The surface this nanobody covers is a largely greasy patch on a DUF302 domain-containing protein from a Chloroflexota bacterium. A helix runs into a methionine-rich loop and a short strand, with another loop and a second helix close by. Every structure and binding outcome here is a computational prediction, and none has been measured.

Target sequence: MFQVMLEFDEEWAVNDSHRVEGNFDCEIAVSPIIAKRRAGVYLAMHVTMMTLAGTPTLVVGERPVWRCPVYFNYLPLGEVGTLGTIEVDAQTGEAIPLTPEQISAMQERANAIATRLAPRAVAAV

Starting nanobody: QVQLQESGGGLVQAGGSLRLSCAASGSILIFDRMGWYRQAPGKEREQVAGIYPDDATMYADSVKGRFTISRDNDTVYLQMNSLKPEDTAVYYCAALDDTGLRVRNATFYWGQGTQVTVSS

Backbone model:
């Protein structure tokens, strides 16, 4: 199963309780596992192979997207999502591009982690 | 239990070529990401090339047009042409198994490194 996110503005809190009722009909042509894979390929291509897409959430609106948290391989951040998000169009399966600033920041962090955590070359003795 | 072992490093004159290989041992896994990193003395380790699902490839700007990554099952190669003294570094093979929705089961593997030295 996948999660669906509904976003509400501040005016939602006008009353103590709210009732939400409505019909939702949009085509979801891309499964969450395919979306995660597509996000993962995008991250590997544009950031580094150390970046992973996490569990997708379906975000419904005018254009449905799969929103994935971005993890570094050695620092799984779970639901916090402090490293960012990436979205995949739920109808086309295309990753929505990250900004150059997002990419640069992720690359720098990932390279620093790779430098610290990778084994050093075995010294000849 | 999975080990990655690089080979093909050595000393080469500027303008020359080397072909690095990396083979996995002790594994029946099929890695969905394989790539090459390098680290020169006093510098951070940087990814120079990657090969990913659907044969998608990535190269660092500093090596585009000179290096070619390729893959045969769990063996990954790096063909390095038109080598420059600035390419001198220890080169590390890297692989990642990230399948399905089980993100937290992803495992990242490094090789031990092979020295590449390009003399002027």
């Amino acid at each position: 199963m996948f999660q669906v996110m509904l976003e509400f503005d501040e005016e939602w809190a006008v009353n103590d309780s709210h009732r939400v009722e409505g019909n939702f009909d949009c085509e979801i042509a891309v499964s969450p596992i395919i979306a995660k894979r597509r996000a993962g390929v995008y991250l590997a291509m544009h950031v580094t192979m150390m970046t992973l897409a996490g569990t997708p959430t379906l975000v419904v609106g005018e254009r449905p997207v799969w929103r994935c948290p971005v993890y570094f391989n050695y620092l799984p951040l779970g639901e916090v999502g402090t490293l960012g998000t990436i979205e995949v169009d739920a109808q086309t399966g295309e990753a929505i591009p990250l900004t150059p600033e997002q990419i640069s920041a992720m690359q720098e962090r990932a390279n620093a982690i790779a430098t610290r955590l990778a084994p050093r070359a075995v010294a000849a003795v | 239990q999975v080990q990655l072992q690089e080979s093909g490093g050595g000393l080469v004159q500027a303008g020359g070529s080397l072909r690095l290989s990396c083979a996995a041992s002790g594994s029946i896994l099929i890695f969905d990401r394989m790539g090459w990193y390098r680290q020169a003395p006093g510098k951070e380790r940087e990814q120079v090339a990657g090969i990913y699902p659907d044969d998608a490839t990535m190269y660092a700007d500093s090596v585009k047009g000179r290096f070619t990554i390729s893959r045969d099952n769990d063996t990954v190669y790096l063909q390095m042409n038109s080598l420059k003294p600035e390419d001198t570094a220890v080169y590390y093979c890297a692989a990642l198994d990230d399948t399905g929705l089980r993100v937290r089961n992803a495992t990242f593997y490094w090789g031990q490194g092979t020295q590449v030295t390009v003399s002027s």

Residues are numbered sequentially along each chain, so the binder's numbers do not follow an antibody scheme.

At the start, the target's Met49 is surrounded by binder side chains from the framework and all the CDR loops. Among them, Arg33 hydrogen bonds to the target's backbone at Gly40, Met49 and Thr51, and Tyr52 does so at Ala44. The binder's CDR3 lies across the target's Leu52 and Asn73, while its Arg45 and Trp110 reach the region from Ala114 to Pro119. Each mutant is built from the best design so far and compared with it.

The first mutant carries Phe108→Val in CDR3, and the modelled interface improves. The phenylalanine lies against the target's Met49, Met50 and Asn73. Valine keeps Met50 and Asn73, lets go of Met49 and picks up Tyr74. Elsewhere, the binder's Tyr37 loses touch with Met49, and its Arg45 gives up hydrogen bonds to Thr115 and Pro119. A compact hydrophobic group may simply fit between these target loops more comfortably than a ring does. Val108 is carried forward.

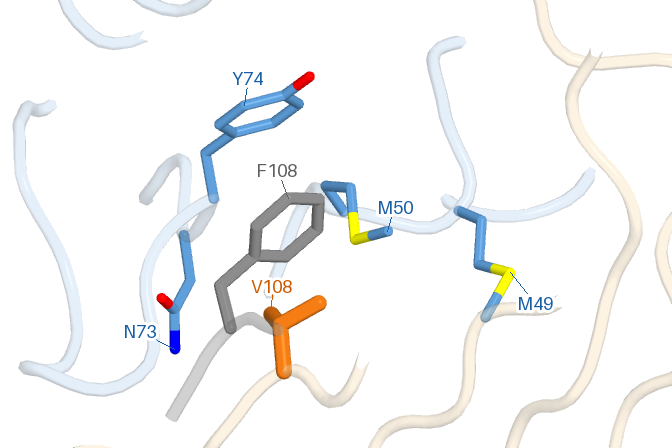
Phe108→Val beside the target's Met49, Met50, Asn73 and Tyr74, with the old side chain in gray, the new one in orange and target residues in blue. These views use one predicted model apiece and draw its polar contacts as dashes; some don't hold up in repeat predictions, and the text doesn't count them.

The next mutant combines Asp98→Leu, Asn105→Tyr and Ala106→Gly, all in CDR3. It ranks far better. Leu98 gives up the aspartate's salt bridge to the target's Lys36 but stays against Leu52, a natural partner for an oily side chain. Tyr105 rests on the target's Asn73, where the asparagine had no lasting contact, and Gly106 keeps the backbone hydrogen bond that alanine made to the same residue.

The binder also settles into a different pose. Its Tyr37 regains Met49 and its Glu44 meets Ala112 and Thr115, while contacts with the target's Ile33, Lys36 and Val41 fall away. No single edit can take the credit, and all three are kept in the new best design so far.

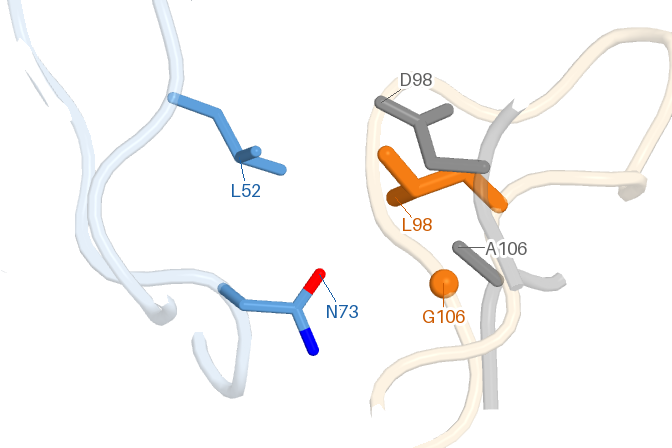
Asp98→Leu and Ala106→Gly near the target's Leu52 and Asn73, with the old binder laid onto the new pose.

With Arg104→Lys, also in CDR3, the ranking is essentially unchanged. The arginine only grazes the target's Leu52, and the lysine finds no consistent partner. Trading one long, positive side chain for another at the fringe of the interface seems to matter little, so Arg104 stays.

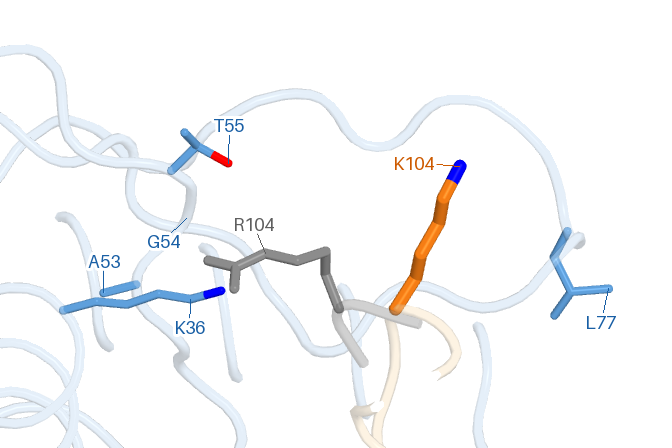
Arg104→Lys with the target's Lys36, Ala53, Gly54, Thr55 and Leu77.

Tyr52→Phe in CDR2 comes together with Tyr105→Arg and Val108→Leu in CDR3, and the modelled interface deteriorates sharply. The model can no longer place the binder with confidence, so only the old contacts offer clues. Tyr52 lies against the target's Ala44, Met45 and Met49, and phenylalanine lacks the hydroxyl for its hydrogen bond to Ala44. Arginine replaces the ring on Asn73 with a flexible, charged chain, and leucine adds bulk beside Met50 and Tyr74. Any of these could be responsible.

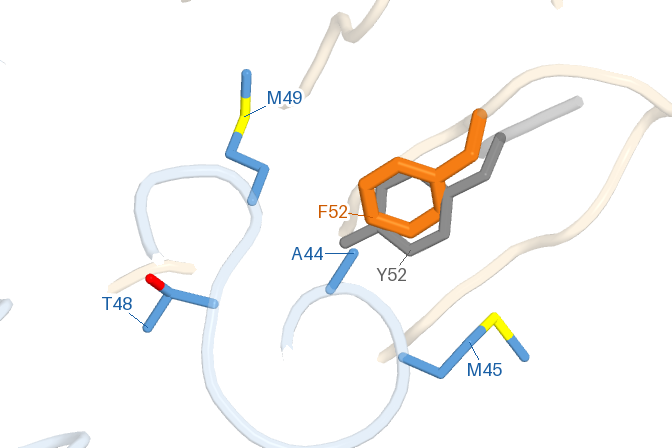
Tyr52→Phe with the target's Ala44, Met45, Thr48 and Met49.

A mutant with only Thr57→Leu, in CDR2, ranks worse. Either side chain merely brushes the target's Met45, so the local contacts do not explain the result. The pose does move: the binder's Pro53 gains Val41 and its Tyr105 gains Tyr71 and Val80, while its Glu44 and Arg45 lose their hold on the helix bearing Ala112 and Thr115. The cost may lie in that shift, and Thr57 is retained.

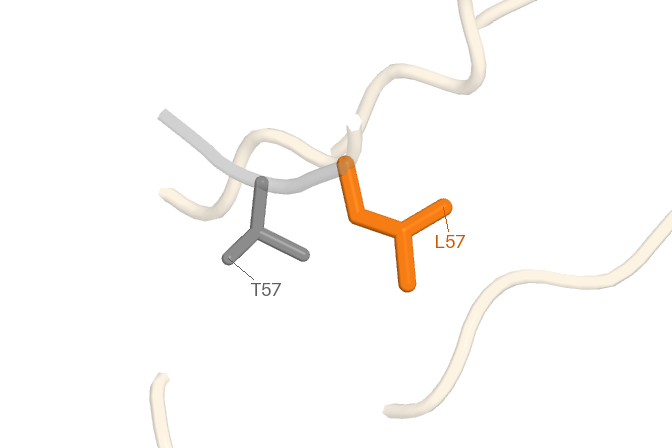
Thr57→Leu, with no target residue near enough to be drawn.

Next door, Met58→Tyr makes the modelled interface much worse. The binder's methionine nestles against the target's Met45, whereas the tyrosine mutant has no reliable docked position. Methionine is slender and can bend to follow a helix surface, and a rigid ring with a polar tip probably cannot settle into the same space.

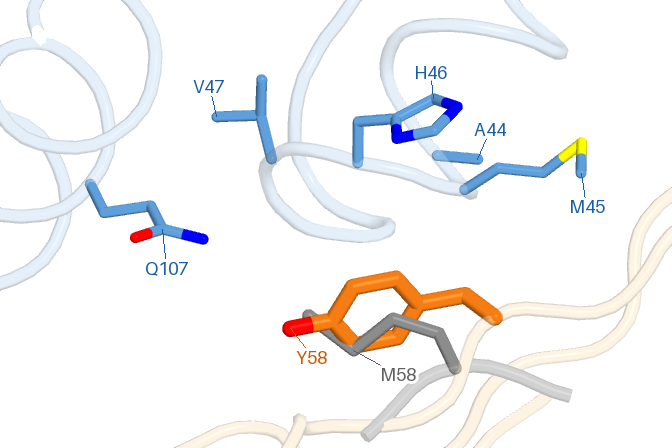
Met58→Tyr with the target's Ala44, Met45, His46, Val47 and Gln107.

Arg33→Leu in CDR1, Tyr52→Leu in CDR2 and Arg104→Asp in CDR3 make up the next mutant, which ranks far worse. Its placement on the target is uncertain. Arg33 and Tyr52 both pack against the target's Ala44 and Met49 while hydrogen bonding to nearby backbone, and a leucine side chain can offer only the packing. Losing those bonds is a plausible cause, though the charge reversal at the binder's peripheral position 104 cannot be separated out.

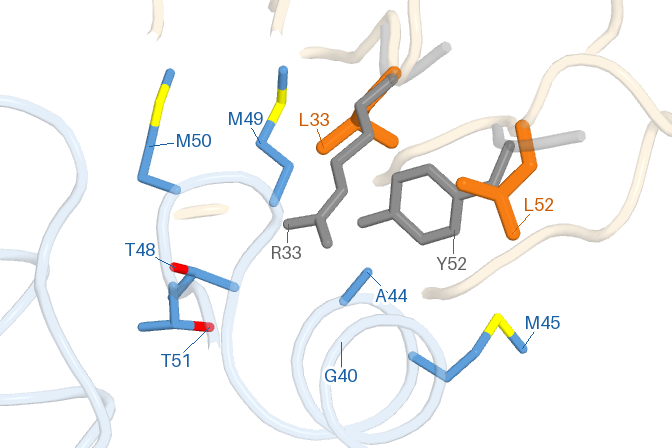
Arg33→Leu and Tyr52→Leu, laid onto the earlier design's pose, with the target's Gly40, Ala44, Met45, Met49 and Thr51.

The modelled interface deteriorates with Leu98→Ile in CDR3. Both isomers touch the target's Leu52, and the binder's Leu96 now reaches it as well, so no lost contact accounts for the drop. Isoleucine branches closer to the backbone, which might change the fit or the loop shapes available. Leucine remains in place.

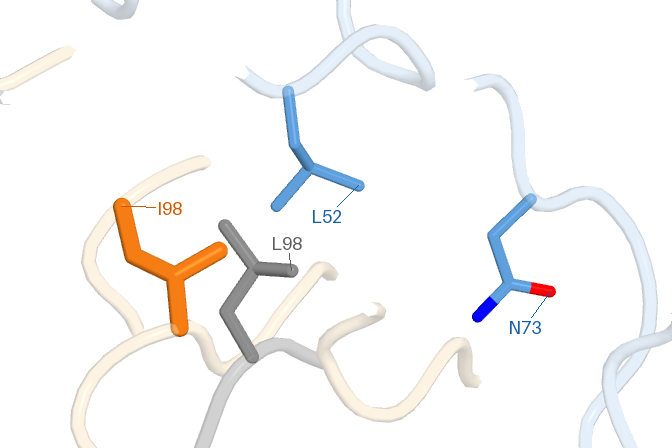
Leu98→Ile with the target's Leu52 and Asn73.

Another mutant joins Tyr52→Phe and Met58→Leu in CDR2 with Val108→Asp in CDR3. It ranks far below the best design so far, and the model cannot settle on a binding position. The hydrogen bond from Tyr52 to the target's Ala44 is again impossible, and a branched side chain replaces the flexible one on Met45. Aspartate also brings a charge to the spot where valine meets Met50 and Tyr74, which should be costly if it is buried. How the damage divides among them is unknown.

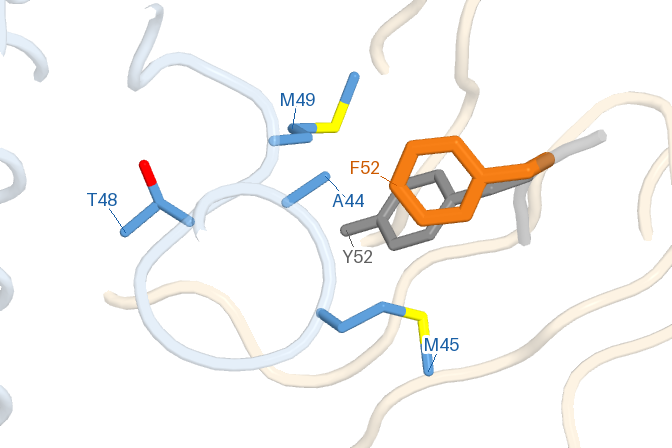
Tyr52→Phe, laid onto the earlier design's pose, with the target's Ala44, Met45, Thr48 and Met49.

On its own, Arg33→Ile in CDR1 causes a steep deterioration in the modelled interface. No trustworthy pose remains. Arginine's long stem lies along the target's Ala44 and Met49, and its tip bonds to the backbone of Gly40, Met49 and Thr51. Isoleucine has neither the reach nor the hydrogen bond donors. Because this edit is isolated, it is good evidence that even a greasy patch can depend on a polar anchor.

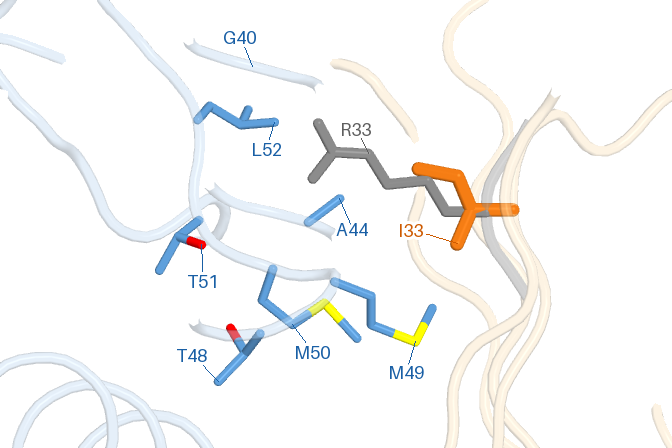
Arg33→Ile, laid onto the earlier design's pose, with the target's Gly40, Ala44, Met49, Met50 and Thr51.

After Gly106→Pro in CDR3, the design ranks much worse. Proline touches the target's Leu52, but the backbone hydrogen bond to Asn73 disappears. Farther off, the binder's Glu44 leaves Thr115 and its Ala56 leaves Met45. Both alanine and glycine support the Asn73 bond, so the likely trouble is proline's ring, which removes the backbone NH and restricts how the loop can turn.

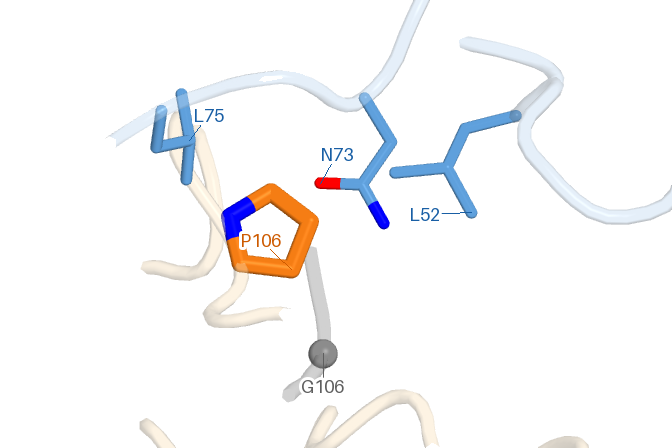
Gly106→Pro with the target's Leu52, Asn73 and Leu75.

Leu96→His, near the beginning of CDR3, also ranks far worse. In the best design so far, this leucine is part of the hydrophobic collar around the target's Met49. With histidine, the model finds no convincing way to dock the binder. A flat, polar ring is probably a poor substitute where nonpolar surfaces fit closely.

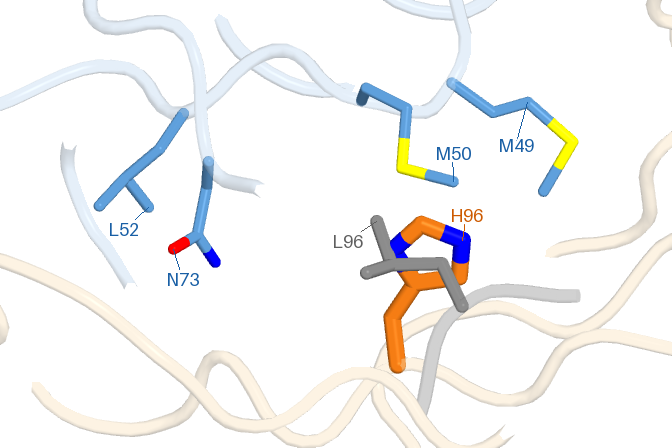
Leu96→His with the target's Met49, Met50, Leu52 and Asn73.

The modelled interface deteriorates markedly under Tyr105→Ile in CDR3. Tyrosine rests against the target's Asn73, and the isoleucine mutant cannot be placed reliably. An aromatic face can lie flat on an amide in a way that a stubby, branched side chain cannot. This supports keeping Tyr105, although it does not reveal how much of the earlier gain came from replacing asparagine.

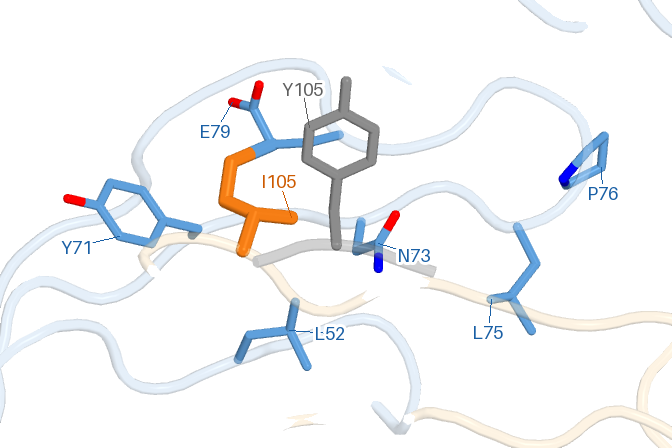
Tyr105→Ile with the target's Leu52, Tyr71, Asn73, Leu75, Pro76 and Glu79.

Thr57→Val and Met58→Glu in CDR2 are combined with Gly106→Asn in CDR3, and the mutant ranks far worse. Its pose is too uncertain to read new contacts from. Glutamate puts a charge where the binder's methionine lay on the target's Met45, making it a reasonable suspect. However, asparagine could disturb the turn that bonds to Asn73, and position 57 has already proved sensitive despite its faint contact.

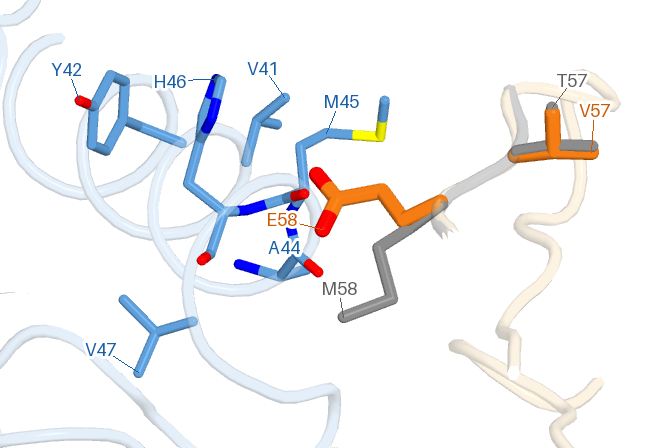
Met58→Glu and Thr57→Val, laid onto the earlier design's pose, with the target's Val41, Tyr42, Ala44, Met45, His46 and Val47.

With Thr57→Phe in CDR2, plus Arg104→His and Tyr105→Leu in CDR3, the modelled interface deteriorates greatly. Phe57 still only skims the target's Met45. His104 meets Tyr71, and Leu105 touches Val80 and makes a backbone hydrogen bond to Asn73. The binder shifts, gaining a salt bridge from its Asp54 to the target's Arg37 and a hydrogen bond from its Trp110 to Tyr74.

Meanwhile, the binder's Arg33 loses its bond to Gly40 and its packing on Ala44, and Glu44 slips off Ala112. The new contacts apparently do not make up for a loosened anchor, though no one edit can be blamed.

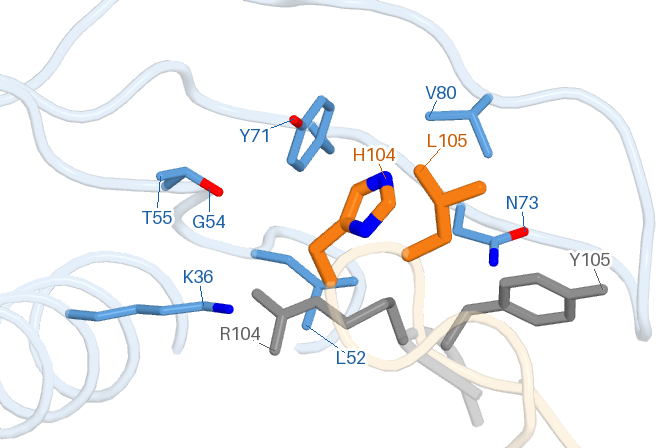
Arg104→His and Tyr105→Leu with the target's Lys36, Leu52, Tyr71, Asn73 and Val80.

A mutant bearing Arg33→Val in CDR1, Tyr52→Leu in CDR2 and Arg104→Asp in CDR3 ranks much worse. In its shifted pose, Val33 packs against the target's Val41, Ala44, Met45 and Met49, Leu52 of the binder touches Val41 and Met45, and Asp104 forms a salt bridge with Lys36. The binder's Asp32 also pairs with the target's Arg37, and its Tyr37 and Gln47 find new hydrogen bonds to target backbone.

Yet the bonds made by Arg33 and Tyr52 are gone, the binder's Tyr37 leaves Met50, and its Glu44 leaves Ala112 and Thr115. Extra packing and peripheral charge pairs seem unable to replace the original arrangement.

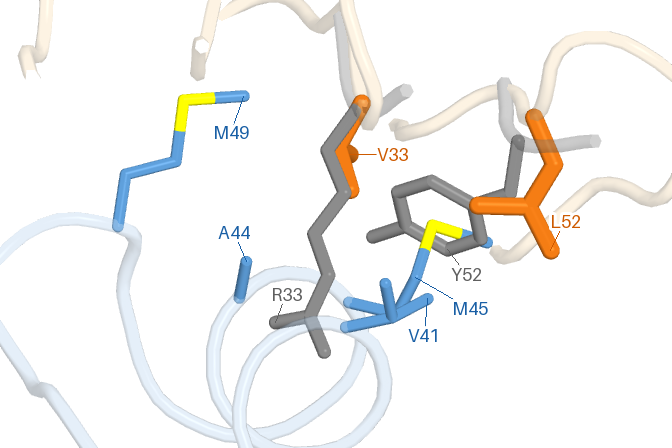
Arg33→Val and Tyr52→Leu near the target's Val41, Ala44, Met45 and Met49, with the old binder laid onto the new pose.

The best design overall is therefore the second mutant, which carries Asp98→Leu, Asn105→Tyr, Ala106→Gly and Phe108→Val. It ranks far better than the starting nanobody, although the model is only moderately confident in its interface.

Final nanobody: QVQLQESGGGLVQAGGSLRLSCAASGSILIFDRMGWYRQAPGKEREQVAGIYPDDATMYADSVKGRFTISRDNDTVYLQMNSLKPEDTAVYYCAALDLTGLRVRYGTVYWGQGTQVTVSS

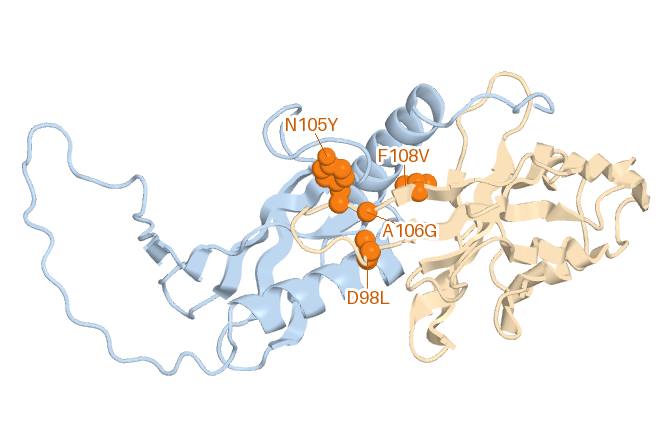
The whole final complex, with the target in pale blue, the binder in pale orange and the side chains that differ from the start as orange spheres.

The predictions favor a binder that encloses the target's Met45, Met49 and Met50 while hydrogen bonding to the backbone around them. On the binder, that means a long hydrogen bond donor at Arg33, a flexible nonpolar chain at Met58 and an aliphatic one at Leu96. Tyr52 looks worth keeping for its ring and hydroxyl, though it is never edited alone. The framework's Tyr37, Gln47 and Trp110 add to the enclosure, and Glu44 and Arg45 reach the second helix, but none of these is tested.

In CDR3, the model prefers leucine at 98 against the target's Leu52, tyrosine at 105 against Asn73, a small residue at 106 that preserves the backbone bond, and compact valine at 108 beside Met50 and Tyr74. Position 104 tolerates either arginine or lysine, while 57 does best as threonine. The predictions argue against purely greasy replacements for Arg33, rings at 58 or 96, isoleucine at 98 or 105, proline at 106, and gaining contacts at the rim at the expense of the hydrogen bonds around Met49.